A binder to this site on small ribosomal subunit protein bS6, from Eubacteriales, faces a chemically mixed surface. Aliphatic and aromatic side chains on β-strands and nearby loops lie among charged ones, so covering the nonpolar patches risks burying a charge without a partner.

Target sequence: MANQYQLITVLNPANGEEAVNSLIESIKSKIESGATIDALDNLGTKHLAYEINDQREGLYLKVVYTADSEFPKEIERVLNITDGVLRYLTVRVSE

Starting nanobody (VHH) sequence: QVQLQESGGGSVQAGGSLRLSCVASGSSDIVLDEDWYRQAPGKQRELVAGIHFNGDTKYGDFVKGRFTISRDNAKNTVYLQMDSLKPEDTAVYYCAAEYLSRSNTFENYWGHGTQVTVSS

Here is the predicted structure of the unmutated complex.
């Protein structure tokens, strides 16, 4: 049974624009391996209310995707071990 | 349009406790941060506690372990448990939140404030 999810990720921009764009493409590819991406929005870099791993800025990436109910845990597991991912949150879209 | 409503303020003796609540209503936008600020007469507004969307918390230095922020997502409510209150904690306490709207804009909302008065 497929559901729609919103994934918000906060990415570390410190290694530069080329590095963060490569990270975005990597995350996109990982999601596409098990889901259909409905939208992908780079929301830009903003100041973090709280310091994360000594970083005070983060690039916010929003991905809306459709997947089986098991996939969000799988992608979150991957994000947990992905360098440059500071934080993430998945919210199931309600109709 | 998000609306934030604080409650739980009041008067208490020094050493006492209060629990503030902040109930959010309105849009189903994504909540990024929820914070408690305070402002005493003649002073600037200062951060008391904050909670990030992943659950991480932060406290102002003056808190020194006396206050605890928490969130109940089912009730769309953020709490501030205040223990070991001192007269210096007397202030108006404000709930604030940052949201990511459906149109991908970052929006900030403030409640009206609730008075906390700690007598010696």

Residues are numbered sequentially along each chain, without an antibody numbering scheme. All structures and binding effects described here are computed, and none is measured. Each variant is built on and compared with the template, the best design up to that point, and every change is to the binder.

## Variant 1: F53→L and N104→E

Once F53→L and N104→E are made, the predicted interaction is undermined, and the starting design remains the template. There, F53 in CDR2 rests against target V10, Y88 and L89, while N104 in CDR3 hydrogen-bonds to target D41 and K62 and touches L43. The variant cannot be placed reliably. A carboxylate near target D41 may be unfavorable, but the loss of the ring could also matter.

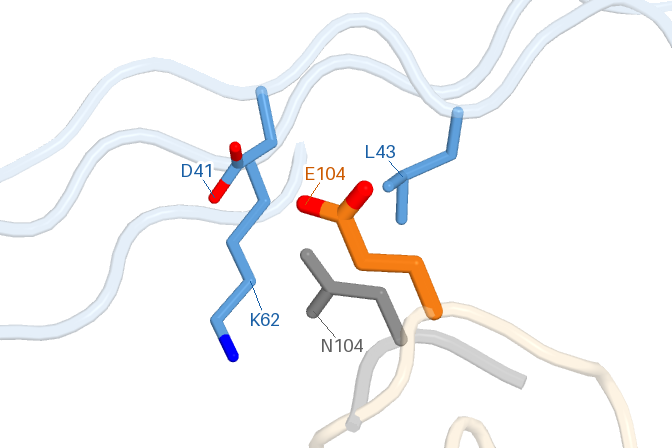
N104→E laid onto the template's pose near target D41, L43 and K62, with the old side chain gray, the new one orange and target residues blue. Only one of the repeated predictions is pictured each time, with dashes for its possible hydrogen bonds; the description keeps to bonds found in a majority of the models.

## Variant 2: I30→L and F106→G

Assuming the binder acquires I30→L and F106→G, the complex is expected to be less stable, so neither is kept. I30 in CDR1 contacts target Q6 and I8, and F106 in CDR3 covers target L43, K46 and Y60. No trustworthy pose emerges. Removing a whole ring is the more drastic change, although its effect is not isolated.

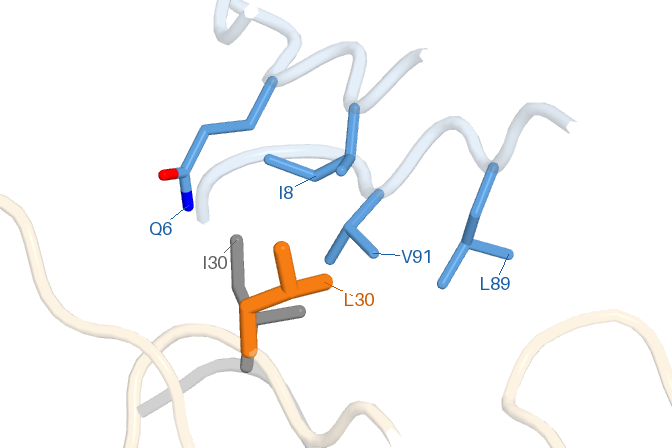
I30→L laid onto the template's pose near target Q6, I8, L89 and V91.

## Variant 3: V31→L and K58→G

For binding to the target, V31→L with K58→G is predicted to be highly beneficial, and this variant becomes the template. In CDR1, V31 has no consistent contact, whereas leucine just reaches target L89. In CDR2, K58 lies against target Y50, which glycine only grazes. These faint contacts do not explain so large a gain.

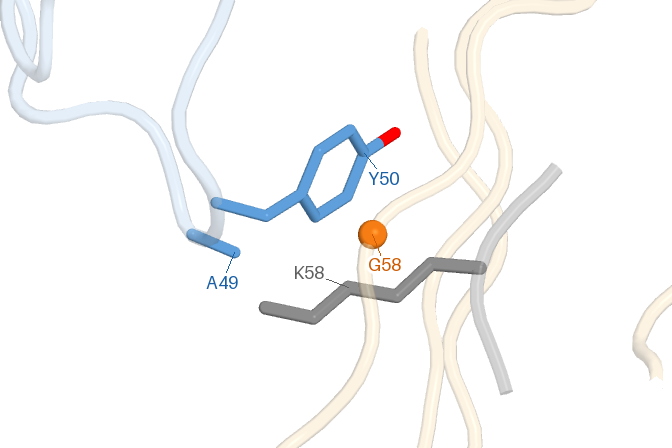
K58→G beside target A49 and Y50.

## Variant 4: H52→F and N54→G

Once H52→F and N54→G are made in CDR2, the modelled interaction is strengthened, and both carry forward. Phenylalanine gives up the histidine's hydrogen bonds to target Y60 and R87. It keeps the backbone hydrogen bond to target Y50 and the packing against Y50 and R87, and adds target I52. G54 loses the asparagine's contact with target R87. Nonpolar packing may outweigh the lost polar bonds, or glycine may relax the loop.

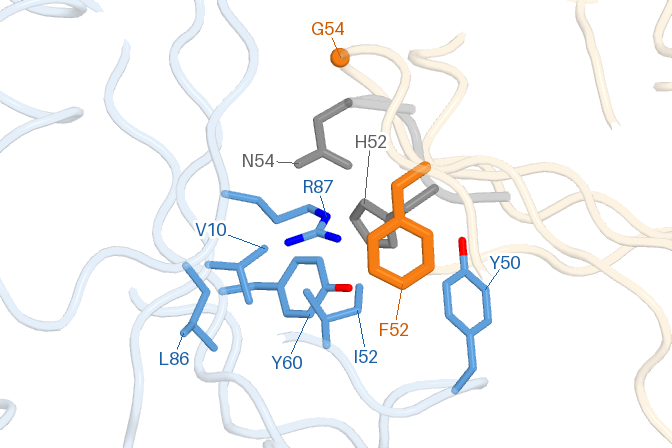
H52→F and N54→G among target Y50, I52, Y60 and R87.

## Variant 5: S101→G and N104→I

Assuming the binder acquires S101→G and N104→I in CDR3, the complex is predicted to be less stable, and the template stands. G101 loses a marginal contact with target K62. I104 still meets target L43 but cannot hydrogen-bond to D41 and K62, probably leaving those charges less well satisfied.

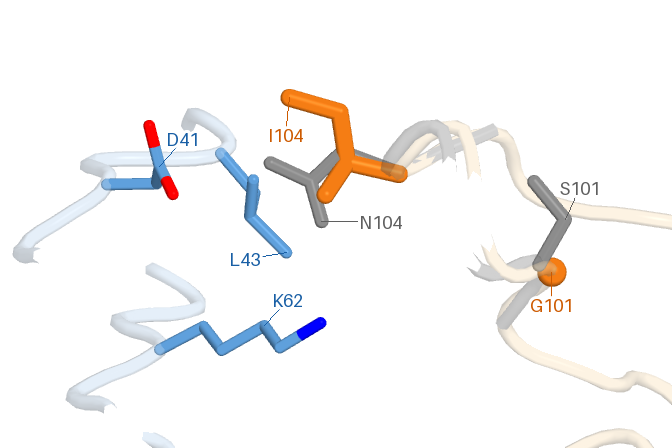
N104→I and S101→G near target D41, L43 and K62.

## Variant 6: F52→A and R102→K

For predicted binding, F52→A with R102→K is roughly neutral, and the template is retained. Alanine loses target I52 but preserves the backbone hydrogen bond to target Y50 and contact with Y50 and R87. In CDR3, lysine skims target K62 as arginine does. The ring at binder position 52 thus appears dispensable in this template.

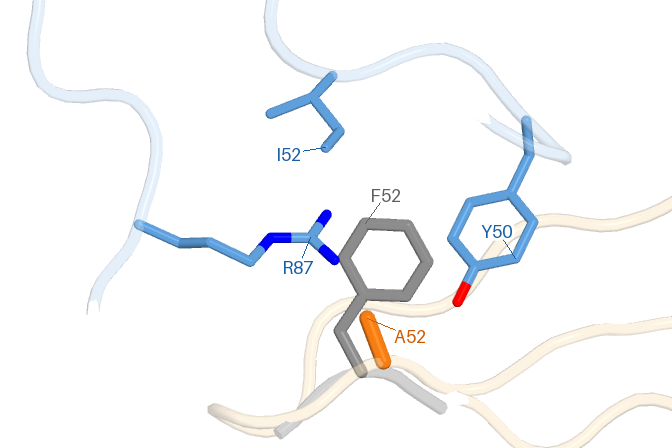
F52→A beside target Y50, I52 and R87.

## Variant 7: I30→E and G58→S

Once I30→E and G58→S are made, the computed interaction is weakened, and both are dropped. In the template, I30 nestles against target Q6 and V91, whereas glutamate only brushes these residues, I8 and L89. S58 makes fuller contact with target Y50. A charge on the largely nonpolar patch is a plausible cost.

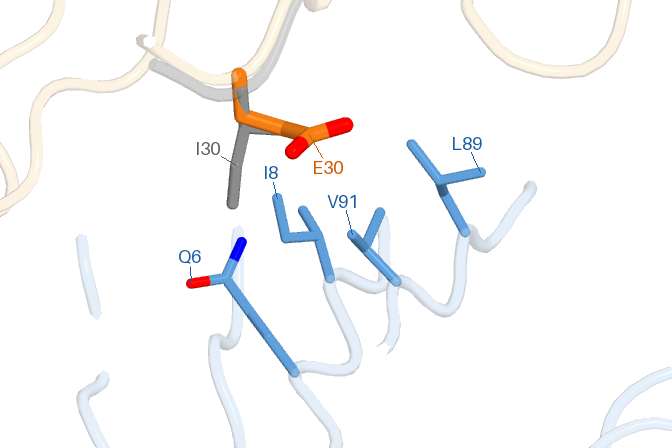
I30→E near target Q6, I8, L89 and V91.

## Variant 8: F106→Y

Assuming the binder acquires F106→Y, the complex is expected to be less stable, so phenylalanine stays. Tyrosine retains target K46 but loses L43 and Y60. The added hydroxyl presumably shifts the ring off its nonpolar seat.

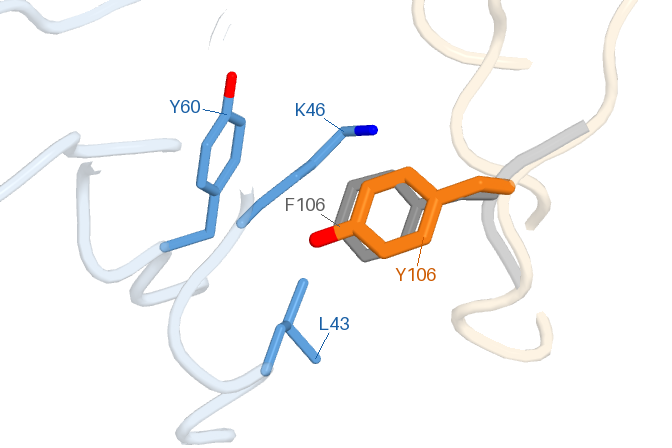
F106→Y beside target L43, K46 and Y60.

## Variant 9: S101→D and N104→S

For binding to the target, S101→D with N104→S is predicted to be detrimental and is not adopted. D101 stays at the fringe of target K62, forming no salt bridge. S104 preserves the hydrogen bonds to target D41 and K62 but no longer reaches L43. Asparagine may suit this position because it supplies both polar bonding and packing.

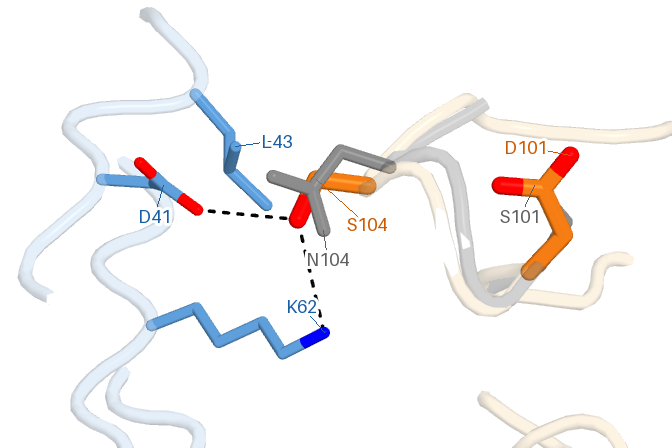
N104→S and S101→D near target D41, L43 and K62.

## Variant 10: L31→E and D56→T

Once L31→E and D56→T are made, the predicted interaction is severely undermined, and the template is unchanged. L31 lightly touches target L89, and D56 in CDR2 forms a salt bridge with target R87. The variant has no dependable pose. Threonine cannot supply that ion pair, and glutamate would bring charge near a leucine, so either could contribute.

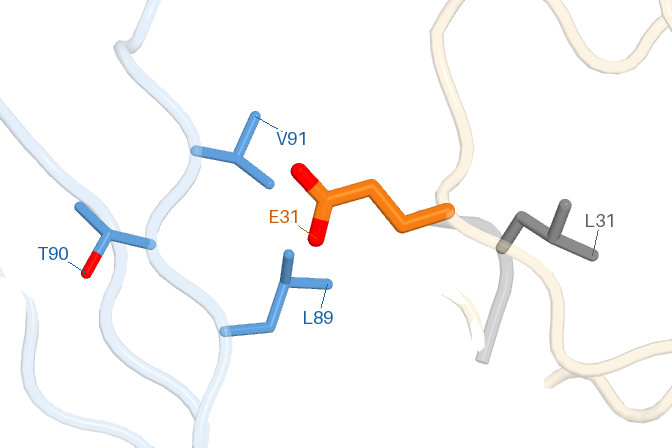
L31→E laid onto the template's pose near target L89, T90 and V91.

## Variant 11: F52→W and F106→Q

Assuming the binder acquires F52→W and F106→Q, the modelled complex is far less stable, and both are discarded. Tryptophan trades packing against target Y50 and I52 for V10, Y88 and L89, and hydrogen-bonds to the Y88 backbone. Binder D33 gains a hydrogen bond to target Y50. However, Q106 loses target L43 and Y60, and the salt bridges from binder D56 to target R87 and binder E98 to target K46 disappear. These losses apparently outweigh the new contacts.

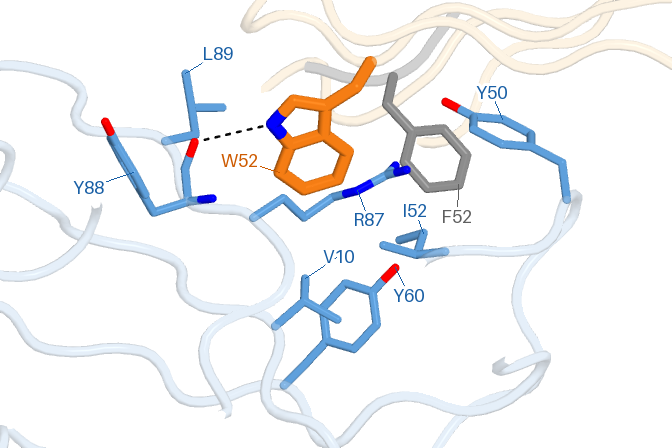
F52→W among target V10, Y50, I52, R87, Y88 and L89.

## Variant 12: F52→Y and L100→I

For computed binding, F52→Y with L100→I is detrimental, leaving the template in place. Tyrosine keeps the contacts with target Y50, I52 and R87, and isoleucine in CDR3 meets target I8 and L43 as leucine does. Binder L32 also gains target Y60. The contacts do not account for the decline.

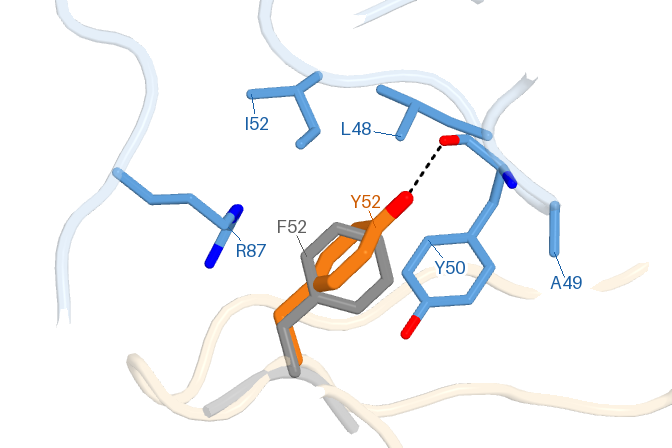
F52→Y beside target Y50, I52 and R87.

## Variant 13: F53→M

Once F53→M is made, the predicted interaction is greatly strengthened, and the variant becomes the template. F53 spans target R87, Y88 and L89, whereas methionine retains only L89. Other binder residues gain: F52 reaches target Y88, D33 in CDR1 forms a salt bridge with target R87, and framework L47 meets target A49. The slimmer, flexible side chain seems to let its neighbors settle into a better arrangement.

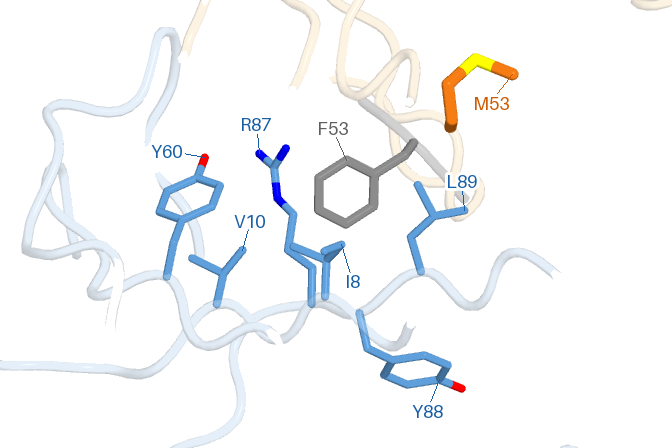
F53→M near target R87, Y88 and L89.

## Variant 14: G50→V and T57→M

Assuming the binder acquires G50→V and T57→M in CDR2, the complex is expected to be much less stable, so neither is retained. Both original residues graze target Y50. Valine presses against it, as does binder F52, while M57 makes no lasting contact. Binder I30 and M53 replace L32 on target I8, and the binder's D33 salt bridge and L47 contact with target A49 are lost. Added bulk may push the binder out of its previous arrangement.

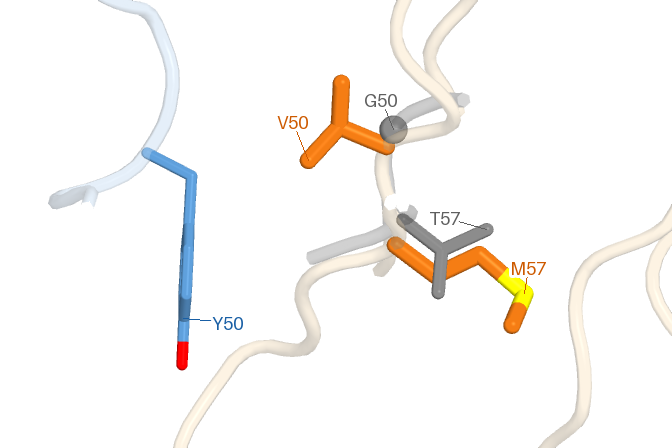
G50→V and T57→M beside target Y50.

## Variant 15: M53→I and G58→F

For binding to the target, M53→I with G58→F is predicted to be unfavorable, and the template stands. Isoleucine keeps target L89, and F58 lies against target Y50. Yet binder F52 loses target Y88 and L89, and binder L32 loses target I8. Either the branched side chain or the new ring could disturb this packing.

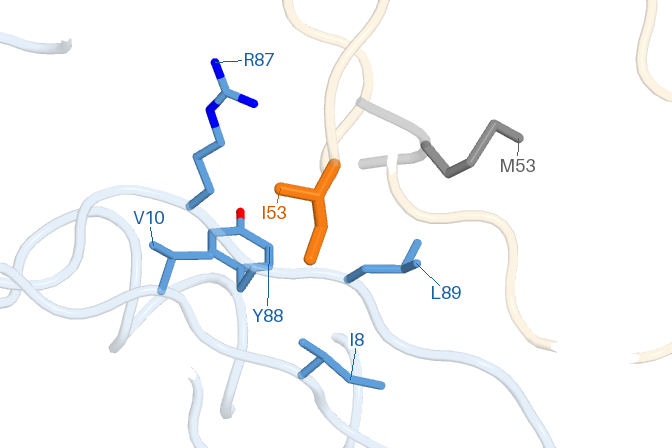
M53→I near target I8, R87, Y88 and L89.

## Variant 16: D56→F and L100→D

Once D56→F and L100→D are made, the modelled interaction is sharply weakened, and neither carries forward. In the template, D56 hydrogen-bonds to target Y50 and pairs with R87, while L100 covers target L43. No reliable complex is obtained. Each change plausibly mismatches its surroundings, one removing an arginine's counter-charge and the other setting a charge against a leucine.

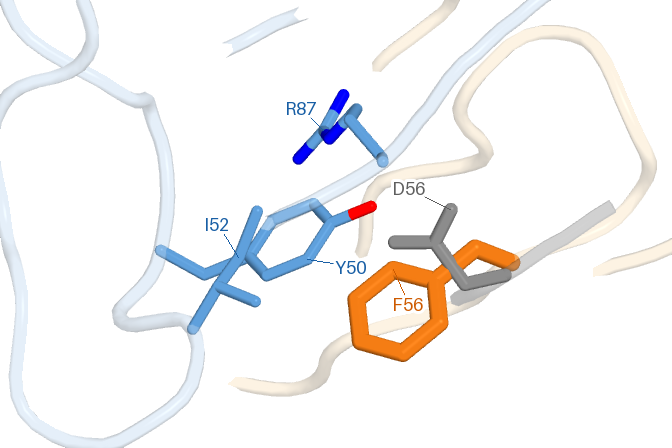
D56→F laid onto the template's pose near target Y50, I52 and R87.

## Variant 17: F52→L

Assuming the binder acquires F52→L, the complex is predicted to be far less stable, so F52 stays. The ring now lies across target R87, Y88 and L89, whereas leucine contacts Y50 and R87. The binder's D33 salt bridge and L47 contact with target A49 vanish, and binder I30 and M53 replace L32 on target I8. Although alanine is tolerated alongside F53 in variant 6, the arrangement adopted with M53 appears to need the ring.

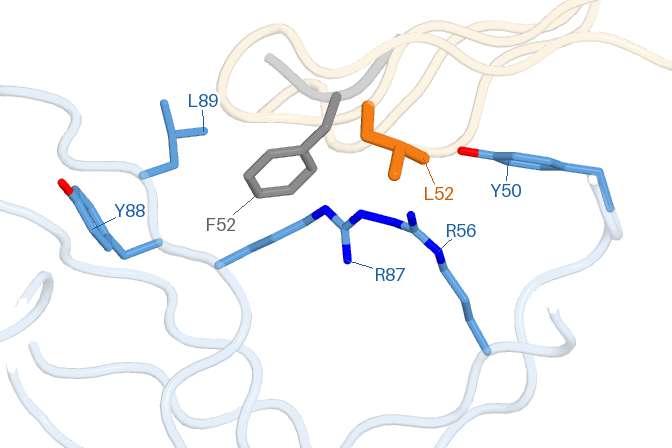
F52→L among target Y50, R87, Y88 and L89.

## Variant 18: F52→T

For predicted binding, F52→T is strongly detrimental and is not kept. Threonine touches target Y50 and R87 but misses Y88 and L89. It forms a backbone hydrogen bond to target Y50, as does binder I51, yet the surrounding contacts shift as they do with leucine. The added bonds apparently cannot replace the aromatic packing.

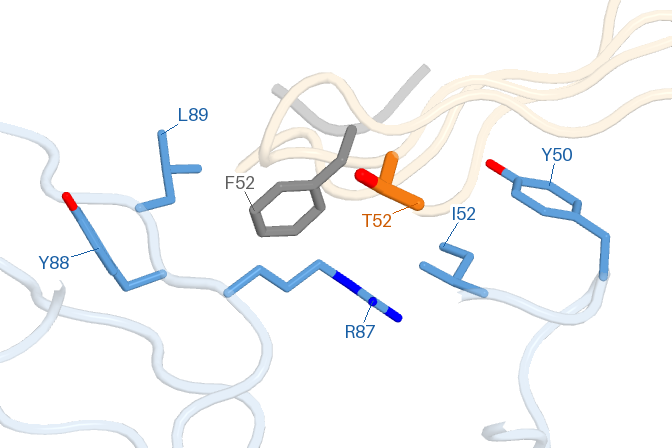
F52→T among target Y50, R87, Y88 and L89.

## The resulting design and what the target favors

The best design is variant 13, which carries V31→L, H52→F, F53→M, N54→G and K58→G. It is predicted to bind far better than the start, with a confidently modelled interface.

Final sequence: QVQLQESGGGSVQAGGSLRLSCVASGSSDILLDEDWYRQAPGKQRELVAGIFMGGDTGYGDFVKGRFTISRDNAKNTVYLQMDSLKPEDTAVYYCAAEYLSRSNTFENYWGHGTQVTVSS

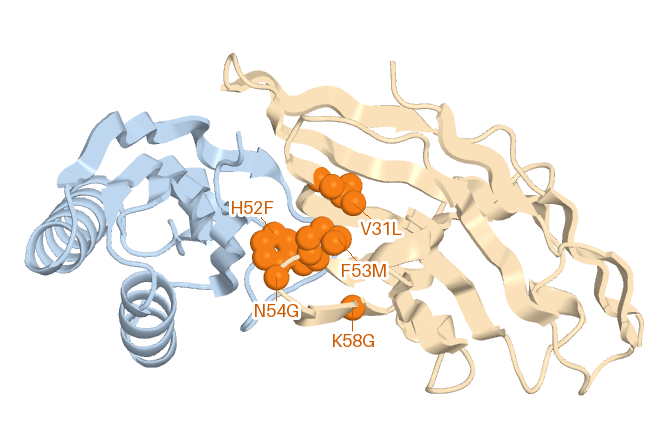
The final complex, with the target pale blue, the binder pale orange and side chains that differ from the start as orange spheres.

The predictions favor nonpolar packing bordered by matched polar partners. In CDR2, phenylalanine at 52 covers target R87, Y88 and L89 when accompanied by flexible methionine at 53. Binder D33 and D56 pair with target R87, and D56 also hydrogen-bonds to target Y50. Binder I30 and L32 cover target Q6 and I8, and framework L47 meets target A49 and Y50.

In CDR3, the favored design has leucine at 100 on target L43 and an acid at 98 opposite target K46. Asparagine at 104 links target D41 and K62, and a phenyl ring without a hydroxyl at 106 lies over target L43, K46 and Y60.

The predictions disfavor leucine or threonine at binder position 52 once M53 is present, and tyrosine at 106. Less certainly, because these changes come in pairs, they argue against acids at binder positions 30, 31 and 100, replacement of D56 or N104, and added bulk at 50 and 58. An extra local contact is no assurance of better predicted binding when it comes at the expense of contacts elsewhere.